Target, a DUF5615 domain-containing protein from Actinomycetes: MKLLLDEMYPSTLSAALKAAGIDATAVGALGLTARSDAEVFATAVAGDHALLTENVADFTRLAAEWIANGNHHPGLLIALSSRFSRRPSGIKPLAAAVKAVVHQQLDDRVVYLRRAV

Starting antibody Fv, with heavy and light chains each numbered sequentially: VH: EVQLQESGPSLVKPSQTLSLTCSVTGDSIRALPLSWIRKFPGNKLEYMGYINSLGITKYHPSLKSRISITRDTSKNQYYLQLNSVTTEDTATYYCASRSHAVWGAGTTVTVSS VL: DIVLTQSPATLSVTPGDSVSLSCRASQSISFFLHWYQQKSHESPRLLIKYASHSSSGIPSRFSGSGSGTDFTLSINSVETEDFGMYFCQQNKKAPATFGGGTKLEIK

Here is the predicted structure of the unmutated complex.
């Protein structure tokens, strides 16, 4: 699974994900900072990346419109800010939650990440 | 690596139903999104419709009254039915997946009395 | 429906030439424009997705640019294997539509 990290995520998250064997790339590393949510989502799709974000409203609407227009996406992972912190203490739980879904077929799906048990 | 192969009749009479199968091999993904596209004589391409990984279908509006796209995930097969065909439905029919990065070889169907 | 107009209809070149193929949309499709190659007796091959992103395994001599209504496929130093048909396709607004194609042929 390839994963694109939305702009709010720190580089320590991408490092933790890579250490867990997950191919993660940040939006900033692709030069996409300040691009619209639609451009970010389309770039993830073009690169065969699932997208990780905490921005529920915008990206769930985009994903639904994507499908309604006959388009496909590799997956949308939602990490609610009420469940996952972007502070250093939150990096490990978030990386574990991503790892818990890495084996699922995420195509055309919106997955709300849960804390690992 | 996913591979696609279309199969079905090469000749169909007007007013009959055209039925095609797309067989998927290679990858273990059972519910791939799949599109049907056809190429008319004269090199014009038409997007006919798709079925997504959730089983939801969308059809080209001009075909909506006579097209059906279905699948059997246990067989890794997808099906196209086109009812009430005319000579205008003579084309090479393709299935495509992986955001159209993977195409079948195509199957040519002639509609003739 | 969104109409995609490709030009020229035919482009005759010598191997080694660099060429540009045009696709114009009847209304803005932002960057939702894809390029395909189809050689005789073969199925279409996705070259460029979302205006400028190379599909996996596509030679670097193929590149795409443009947004909105005007898009270009560039082939730097055409090789003998590149001759065939080239199509653009949009997926911004349903139904998805294809351009009429450009034939790239040997001079």
């Amino acid at each position: 699974m390839k994963l694109l990290l939305d702009e709010m995520y720190p580089s320590t998250l991408s490092a933790a994900l890579k250490a867990a064997g997950i191919d993660a790339t940040a939006v900033g590393a692709l030069g996409l900072t300040a691009r619209s949510d639609a451009e970010v989502f389309a770039t993830a799709v073009a690169g065969d990346h699932a997208l990780l974000t905490e921005n529920v409203a915008d990206f769930t609407r985009l994903a639904a419109e994507w499908i309604a227009n006959g388009n496909h996406h590799p997956g949308l992972l939602i990490a609610l800010s009420s469940r996952f912190s972007r502070r250093p203490s939150g990096i490990k739980p978030l990386a574990a939650a991503v790892k818990a879904v890495v084996h699922q077929q995420l195509d055309d799906r919106v997955v709300y990440l849960r804390r690992a048990v | 690596e996913v591979q696609l192969q279309e199969s079905g009749p090469s000749l169909v009479k007007p007013s009959q139903t055209l039925s095609l199968t797309c067989s998927v091999t290679g990858d273990s993904i059972r519910a791939l999104p799949l599109s049907w596209i056809r190429k008319f004589p004269g090199n014009k391409l038409e997007y006919m419709g798709y079925i997504n990984s959730l089983g939801i279908t969308k059809y080209h509006p001009s075909l909506k009254s006579r097209i059906s796209i279905t699948r059997d995930t246990s067989k890794n097969q997808y099906y196209l039915q086109l009812n009430s065909v005319t000579t205008e439905d003579t084309a090479t029919y393709y299935c495509a997946s992986r955001s159209h990065a993977v195409w079948g070889a195509g199957t040519t169907v002639t509609v003739s009395s | 429906d969104i109409v995609l107009t490709q030009s020229p209809a035919t482009l005759s070149v010598t191997p080694g030439d660099s060429v540009s193929l045009s696709c114009r949309a009847s209304q803005s499709i932002s960057f939702f424009l894809h390029w395909y190659q189809q050689k005789s007796h073969e199925s279409p091959r996705l070259l460029i997705k979302y205006a400028s992103h190379s599909s996996s395994g596509i030679p670097s001599r193929f590149s795409g640019s443009g947004s909105g209504t005007d898009f270009t496929l560039s082939i730097n130093s055409v090789e003998t294997e590149d001759f065939g048909m080239y199509f653009c396709q949009q997926n911004k607004k349903a139904p998805a539509t294809f351009g009429g194609g450009t034939k790239l042929e040997i001079k």

Every structure and binding outcome here is computed, not measured.

## Candidate 1

The starting design is our first reference. Heavy Y50 touches target G70 and H72 and hydrogen-bonds to the I67 backbone. Light F32 meets target W66, and light N91 hydrogen-bonds to target N71. Is binding enhanced by heavy Y50Q with light F32W and N91P?

Prediction: No, greatly diminished. The variant finds no reliable binding position. Proline cannot reproduce asparagine's hydrogen bonding, but any of the three mutations could be responsible.

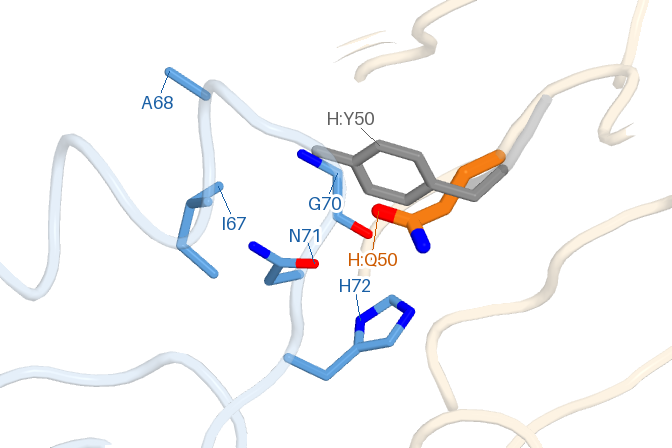
Heavy Y50Q laid onto the reference pose near target I67, G70 and H72, with the old side chain gray, the new orange and target residues blue. Each close-up shows one of several predicted models, with close polar atoms joined by dashes; a bond that most other predictions lack is treated as absent in the text.

## Candidate 2

Heavy N52 grazes target I67 and D108, while light Y50 rests against target V45, A46 and W66. Is binding lost with heavy N52S and light Y50N?

Prediction: Yes, it declines sharply. No convincing complex emerges. Small, polar asparagine probably covers that hydrophobic patch poorly, although its effect is not isolated.

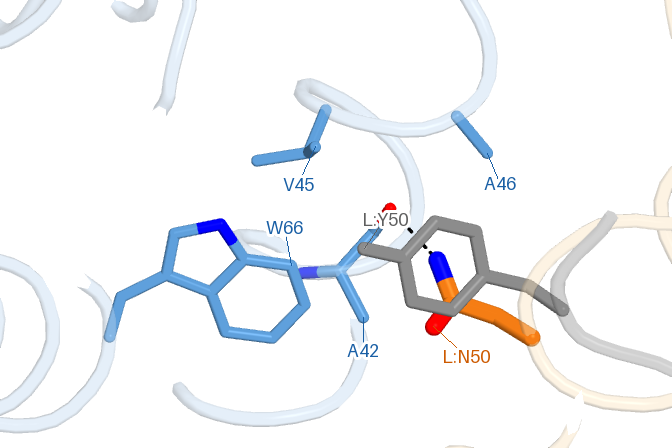
Light Y50N beside target V45, A46 and W66.

## Candidate 3

Light F31, in CDR-L1, lies against the target's helical residues E39 and A42. Is light F31L better, worse or the same as the reference for binding?

Prediction: Worse. Leucine makes no lasting contact, suggesting that hydrophobicity alone cannot replace the ring's reach and shape.

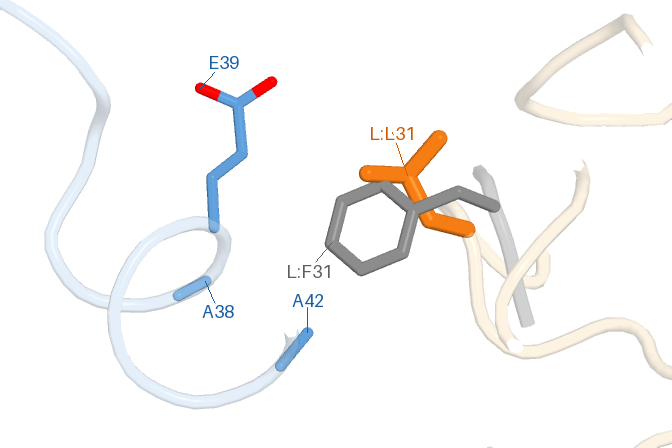
Light F31L near target A38, E39 and A42.

## Candidate 4

Heavy L54 touches target R109, light F31 target E39 and A42, and light F32 target W66. Does heavy L54D with light F31Y and F32Y give the target a stronger partner?

Prediction: No, a much weaker one. Its placement is uncertain, so contacts cannot explain why. All three mutations add polarity, which may disturb nonpolar packing.

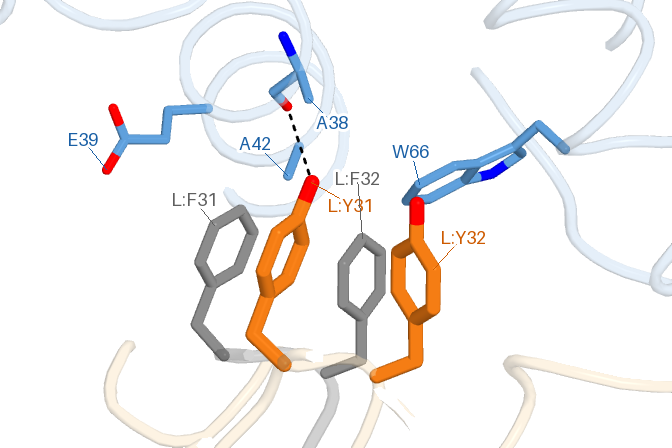
Light F31Y and F32Y near target E39, A42 and W66.

## Candidate 5

Light Y50, in CDR-L2, covers target V45, A46 and W66. What verdict would you give light Y50F?

Prediction: Neutral; binding is about flat, and the reference stays. Phenylalanine retains those contacts and adds target A42, while light K49 loses its salt bridge to target D48. The ring appears to matter more than the hydroxyl.

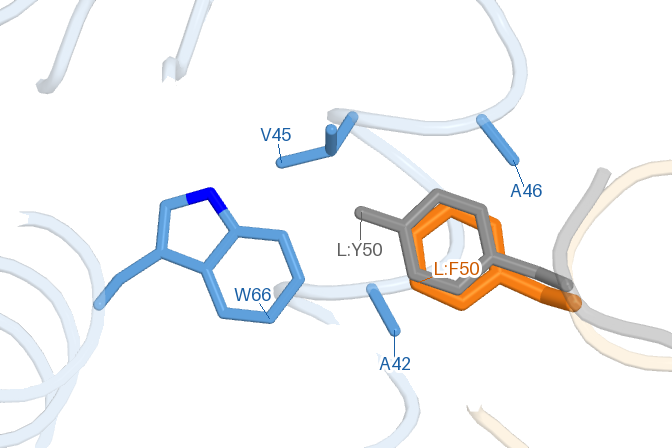
Light Y50F with target A42, V45, A46 and W66.

## Candidate 6

Heavy S28 has no steady target contact, heavy S53 hydrogen-bonds to target D107 and D108, and light F32 touches target W66. Heavy S28Y and S53P with light F32V: keep or toss?

Prediction: Toss; binding worsens. Heavy Y28 stays unengaged, and light V32 still reaches target W66. Proline touches both aspartates without serine's hydrogen bonds, a plausible contributor to the decline. Heavy L54 also loses target R109, though light N91 gains a hydrogen bond to the target G70 backbone.

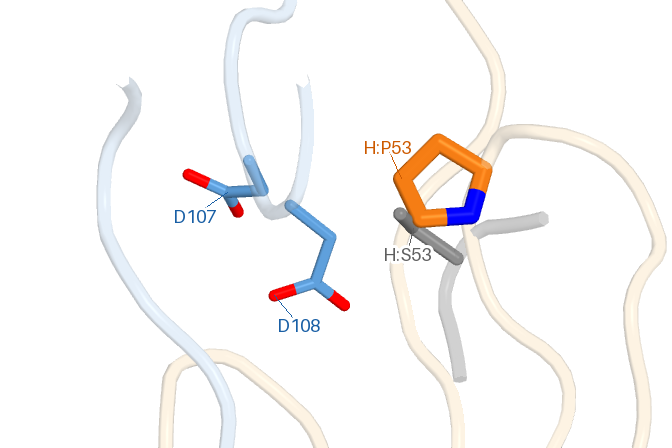
Heavy S53P beside target D107 and D108.

## Candidate 7

Neither heavy T57 in CDR-H2 nor light L33 in CDR-L1 consistently touches the target. Is binding enhanced by heavy T57I with light L33V?

Prediction: Yes, enhanced, and this becomes the reference. Neither new residue engages the target. Heavy L54 gains contact with target D108, and light K49 loses its salt bridge to target D48. The loops may settle differently, but the contacts give no clear explanation.

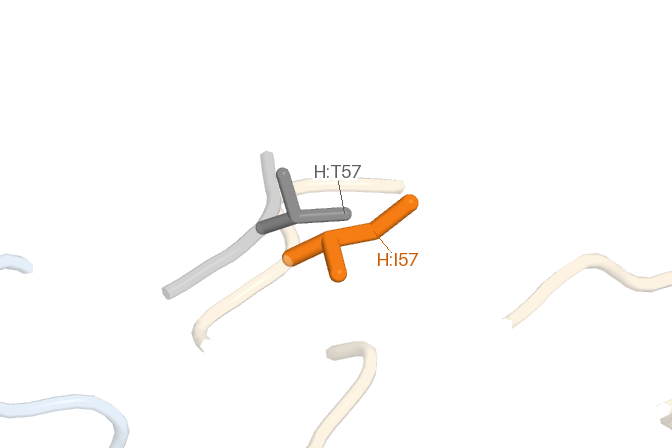
Heavy T57I, with no target residue close enough to draw.

## Candidate 8

Light A94, in CDR-L3, touches target N69. Is binding lost with light A94F?

Prediction: No, it's gained, and the mutation joins the reference. Phenylalanine meets the same asparagine, probably offering it more surface. Heavy Y50 also picks up a hydrogen bond to the target I67 backbone, as in the starting design.

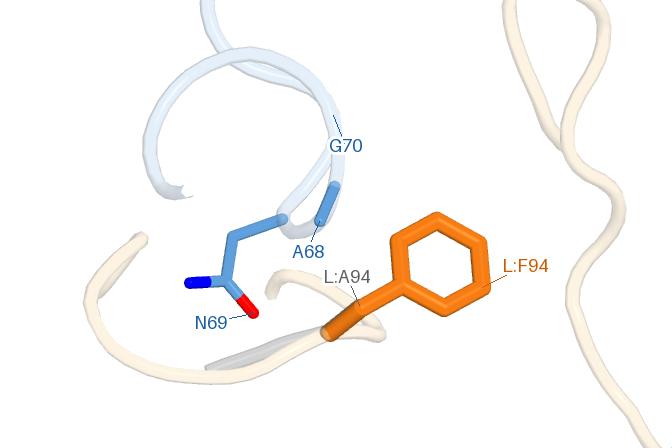
Light A94F near target A68, N69 and G70.

## Candidate 9

Light S52, in CDR-L2, has no regular partner on the target. Does light S52K bind better than the reference, worse or the same?

Prediction: About the same, so the reference stands. Lysine brings a positive charge near target R35, apparently at little cost, perhaps because both side chains are flexible.

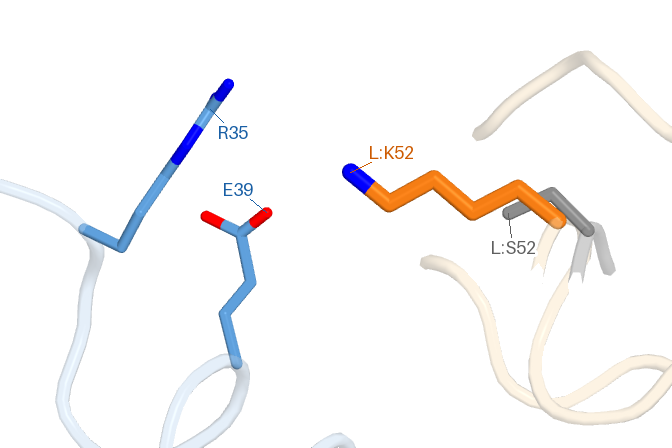
Light S52K near target R35 and E39.

## Candidate 10

Heavy Y50 contacts target I67 and G70, heavy S53 hydrogen-bonds to target D107 and D108, and light F94 meets target N69. Do heavy Y50A and S53R with light F94Y make a stronger partner?

Prediction: No, a far weaker one. No dependable bound arrangement appears. Arginine complements the aspartates in charge but may be too bulky for serine's place; the other mutations could also contribute.

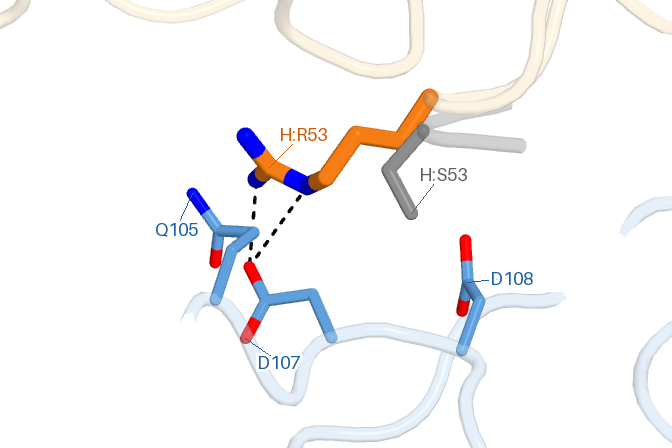
Heavy S53R near target Q105, D107 and D108.

## Candidate 11

Heavy Y50 and light H53 hydrogen-bond to the target backbone at I67 and A46, respectively, while light F31 covers target A38, E39 and A42. What is your verdict on heavy Y50T with light F31M and H53L?

Prediction: Neutral; binding is roughly level, and the reference is unchanged. Threonine keeps only target G70, methionine keeps target E39, and leucine just brushes target T43 and A46. These thinner contacts do not explain why predicted binding holds.

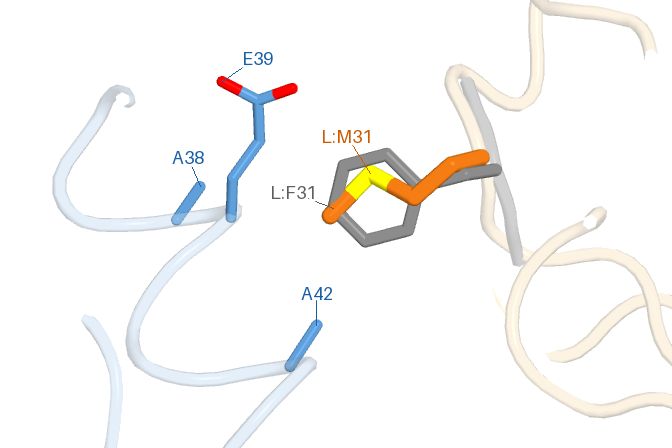
Light F31M beside target A38, E39 and A42.

## Candidate 12

Heavy Y50 meets target I67 and G70, and light F31 meets target A38, E39 and A42. Light Y50 covers the hydrophobic patch and hydrogen-bonds to target W66. Heavy Y50V with light F31D and Y50M: keep or toss?

Prediction: Toss; binding worsens greatly. Valine retains target G70, and methionine only target A42 and A46. Aspartate disengages, possibly repelled by target E39. Light K49 regains its salt bridge, but heavy S99 loses a hydrogen bond to target H72. Removing both light-chain rings probably contributes to the loss.

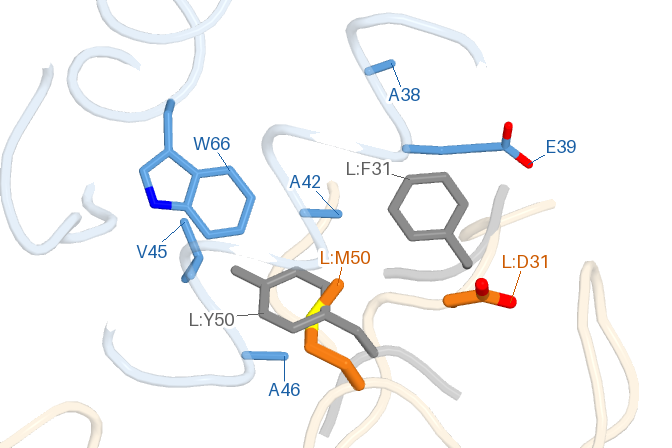
Light Y50M and F31D near target E39, A42, A46 and W66.

## Candidate 13

Heavy Y50 touches target G70 and hydrogen-bonds to the I67 backbone; heavy A101 and light S52 lack steady target contacts. Is binding enhanced by heavy Y50N and A101D with light S52K?

Prediction: Yes, enhanced, and all three enter the reference. Asparagine hydrogen-bonds to the backbone of target G70, which heavy K58 now also touches. Heavy D101 stays unengaged, and light K52 sits near target R35. Light S52K is about neutral alone, so the heavy mutations probably help, though their effects cannot be separated.

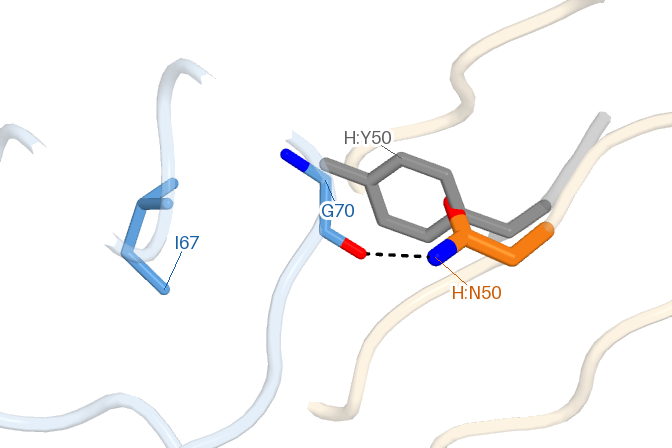
Heavy Y50N with target I67 and G70.

## Candidate 14

Heavy S53 hydrogen-bonds to target D107 and D108, and light F94 rests on target N69. Is binding lost with heavy S53Y and light F94S?

Prediction: Yes, it falls steeply. Tyrosine hydrogen-bonds to target Q105, but of the old bonds only that from its backbone to target D108 survives. Light S94 still touches target N69. Heavy L54 loses target R109, and light Y50 its hydrogen bond to target W66. Crowding at the acidic loop and removal of the light F94 ring may both matter.

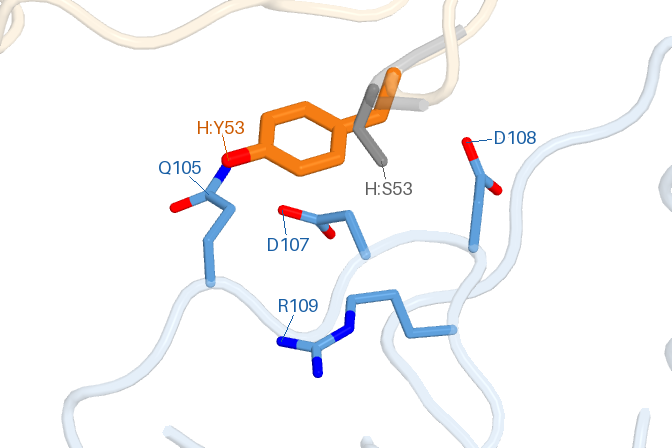
Heavy S53Y near target Q105, D107, D108 and R109.

## Candidate 15

Light H53, in CDR-L2, sits against target T43 and A46. Is light H53R better, worse or the same for binding?

Prediction: Much worse. Arginine hydrogen-bonds to target T43 but gives up histidine's packing, and light Y50 loses its hydrogen bond to target W66. A long, charged side chain seems to fit this helix face poorly.

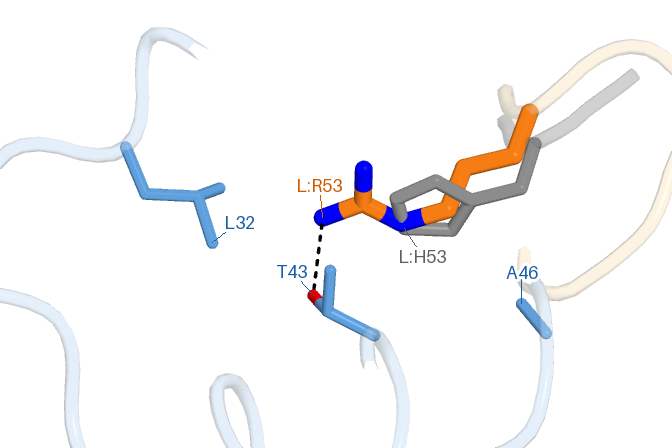
Light H53R beside target T43 and A46.

## What the target wants

The best design is candidate 13, predicted to bind far better than the start. It carries heavy Y50N, T57I and A101D with light L33V, S52K and A94F.

Final sequence: VH: EVQLQESGPSLVKPSQTLSLTCSVTGDSIRALPLSWIRKFPGNKLEYMGNINSLGIIKYHPSLKSRISITRDTSKNQYYLQLNSVTTEDTATYYCASRSHDVWGAGTTVTVSS VL: DIVLTQSPATLSVTPGDSVSLSCRASQSISFFVHWYQQKSHESPRLLIKYAKHSSSGIPSRFSGSGSGTDFTLSINSVETEDFGMYFCQQNKKFPATFGGGTKLEIK

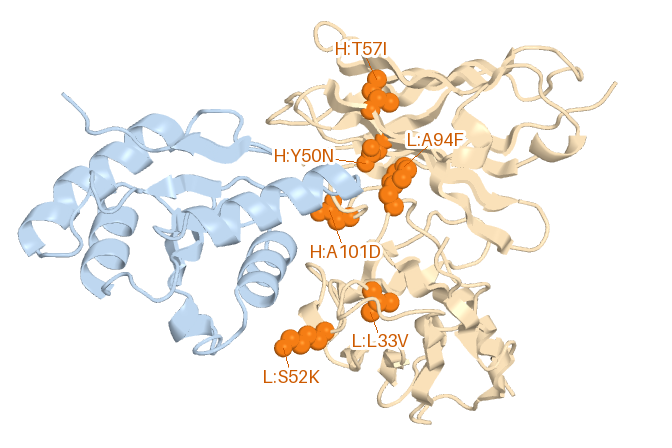
The final complex, with the target pale blue, the binder pale orange and side chains that differ from the start as orange spheres.

Against the target's helices, the predictions favor rings: light F31 on target A38, E39 and A42, tyrosine or phenylalanine at light 50 on target V45, A46 and W66, light H53 on target T43 and A46, and light F94 on target N69.

Against its loops, they favor compact hydrogen-bonding residues: heavy S53 at target D107 and D108, heavy N50 at target G70, and light N91 at target N71. The best model also retains light F32 on target W66, heavy L54 on target R109 and a salt bridge from heavy R98 to target D48. None of these positions is tested alone, and the predicted gain from the noncontacting heavy I57 and light V33 belongs to the pair.

The predictions argue directly against leucine at light 31 and arginine at light 53. More tentatively, from combined mutations, they disfavor aspartate at light 31, losing the ring at light 50, and proline or bulky residues at heavy 53.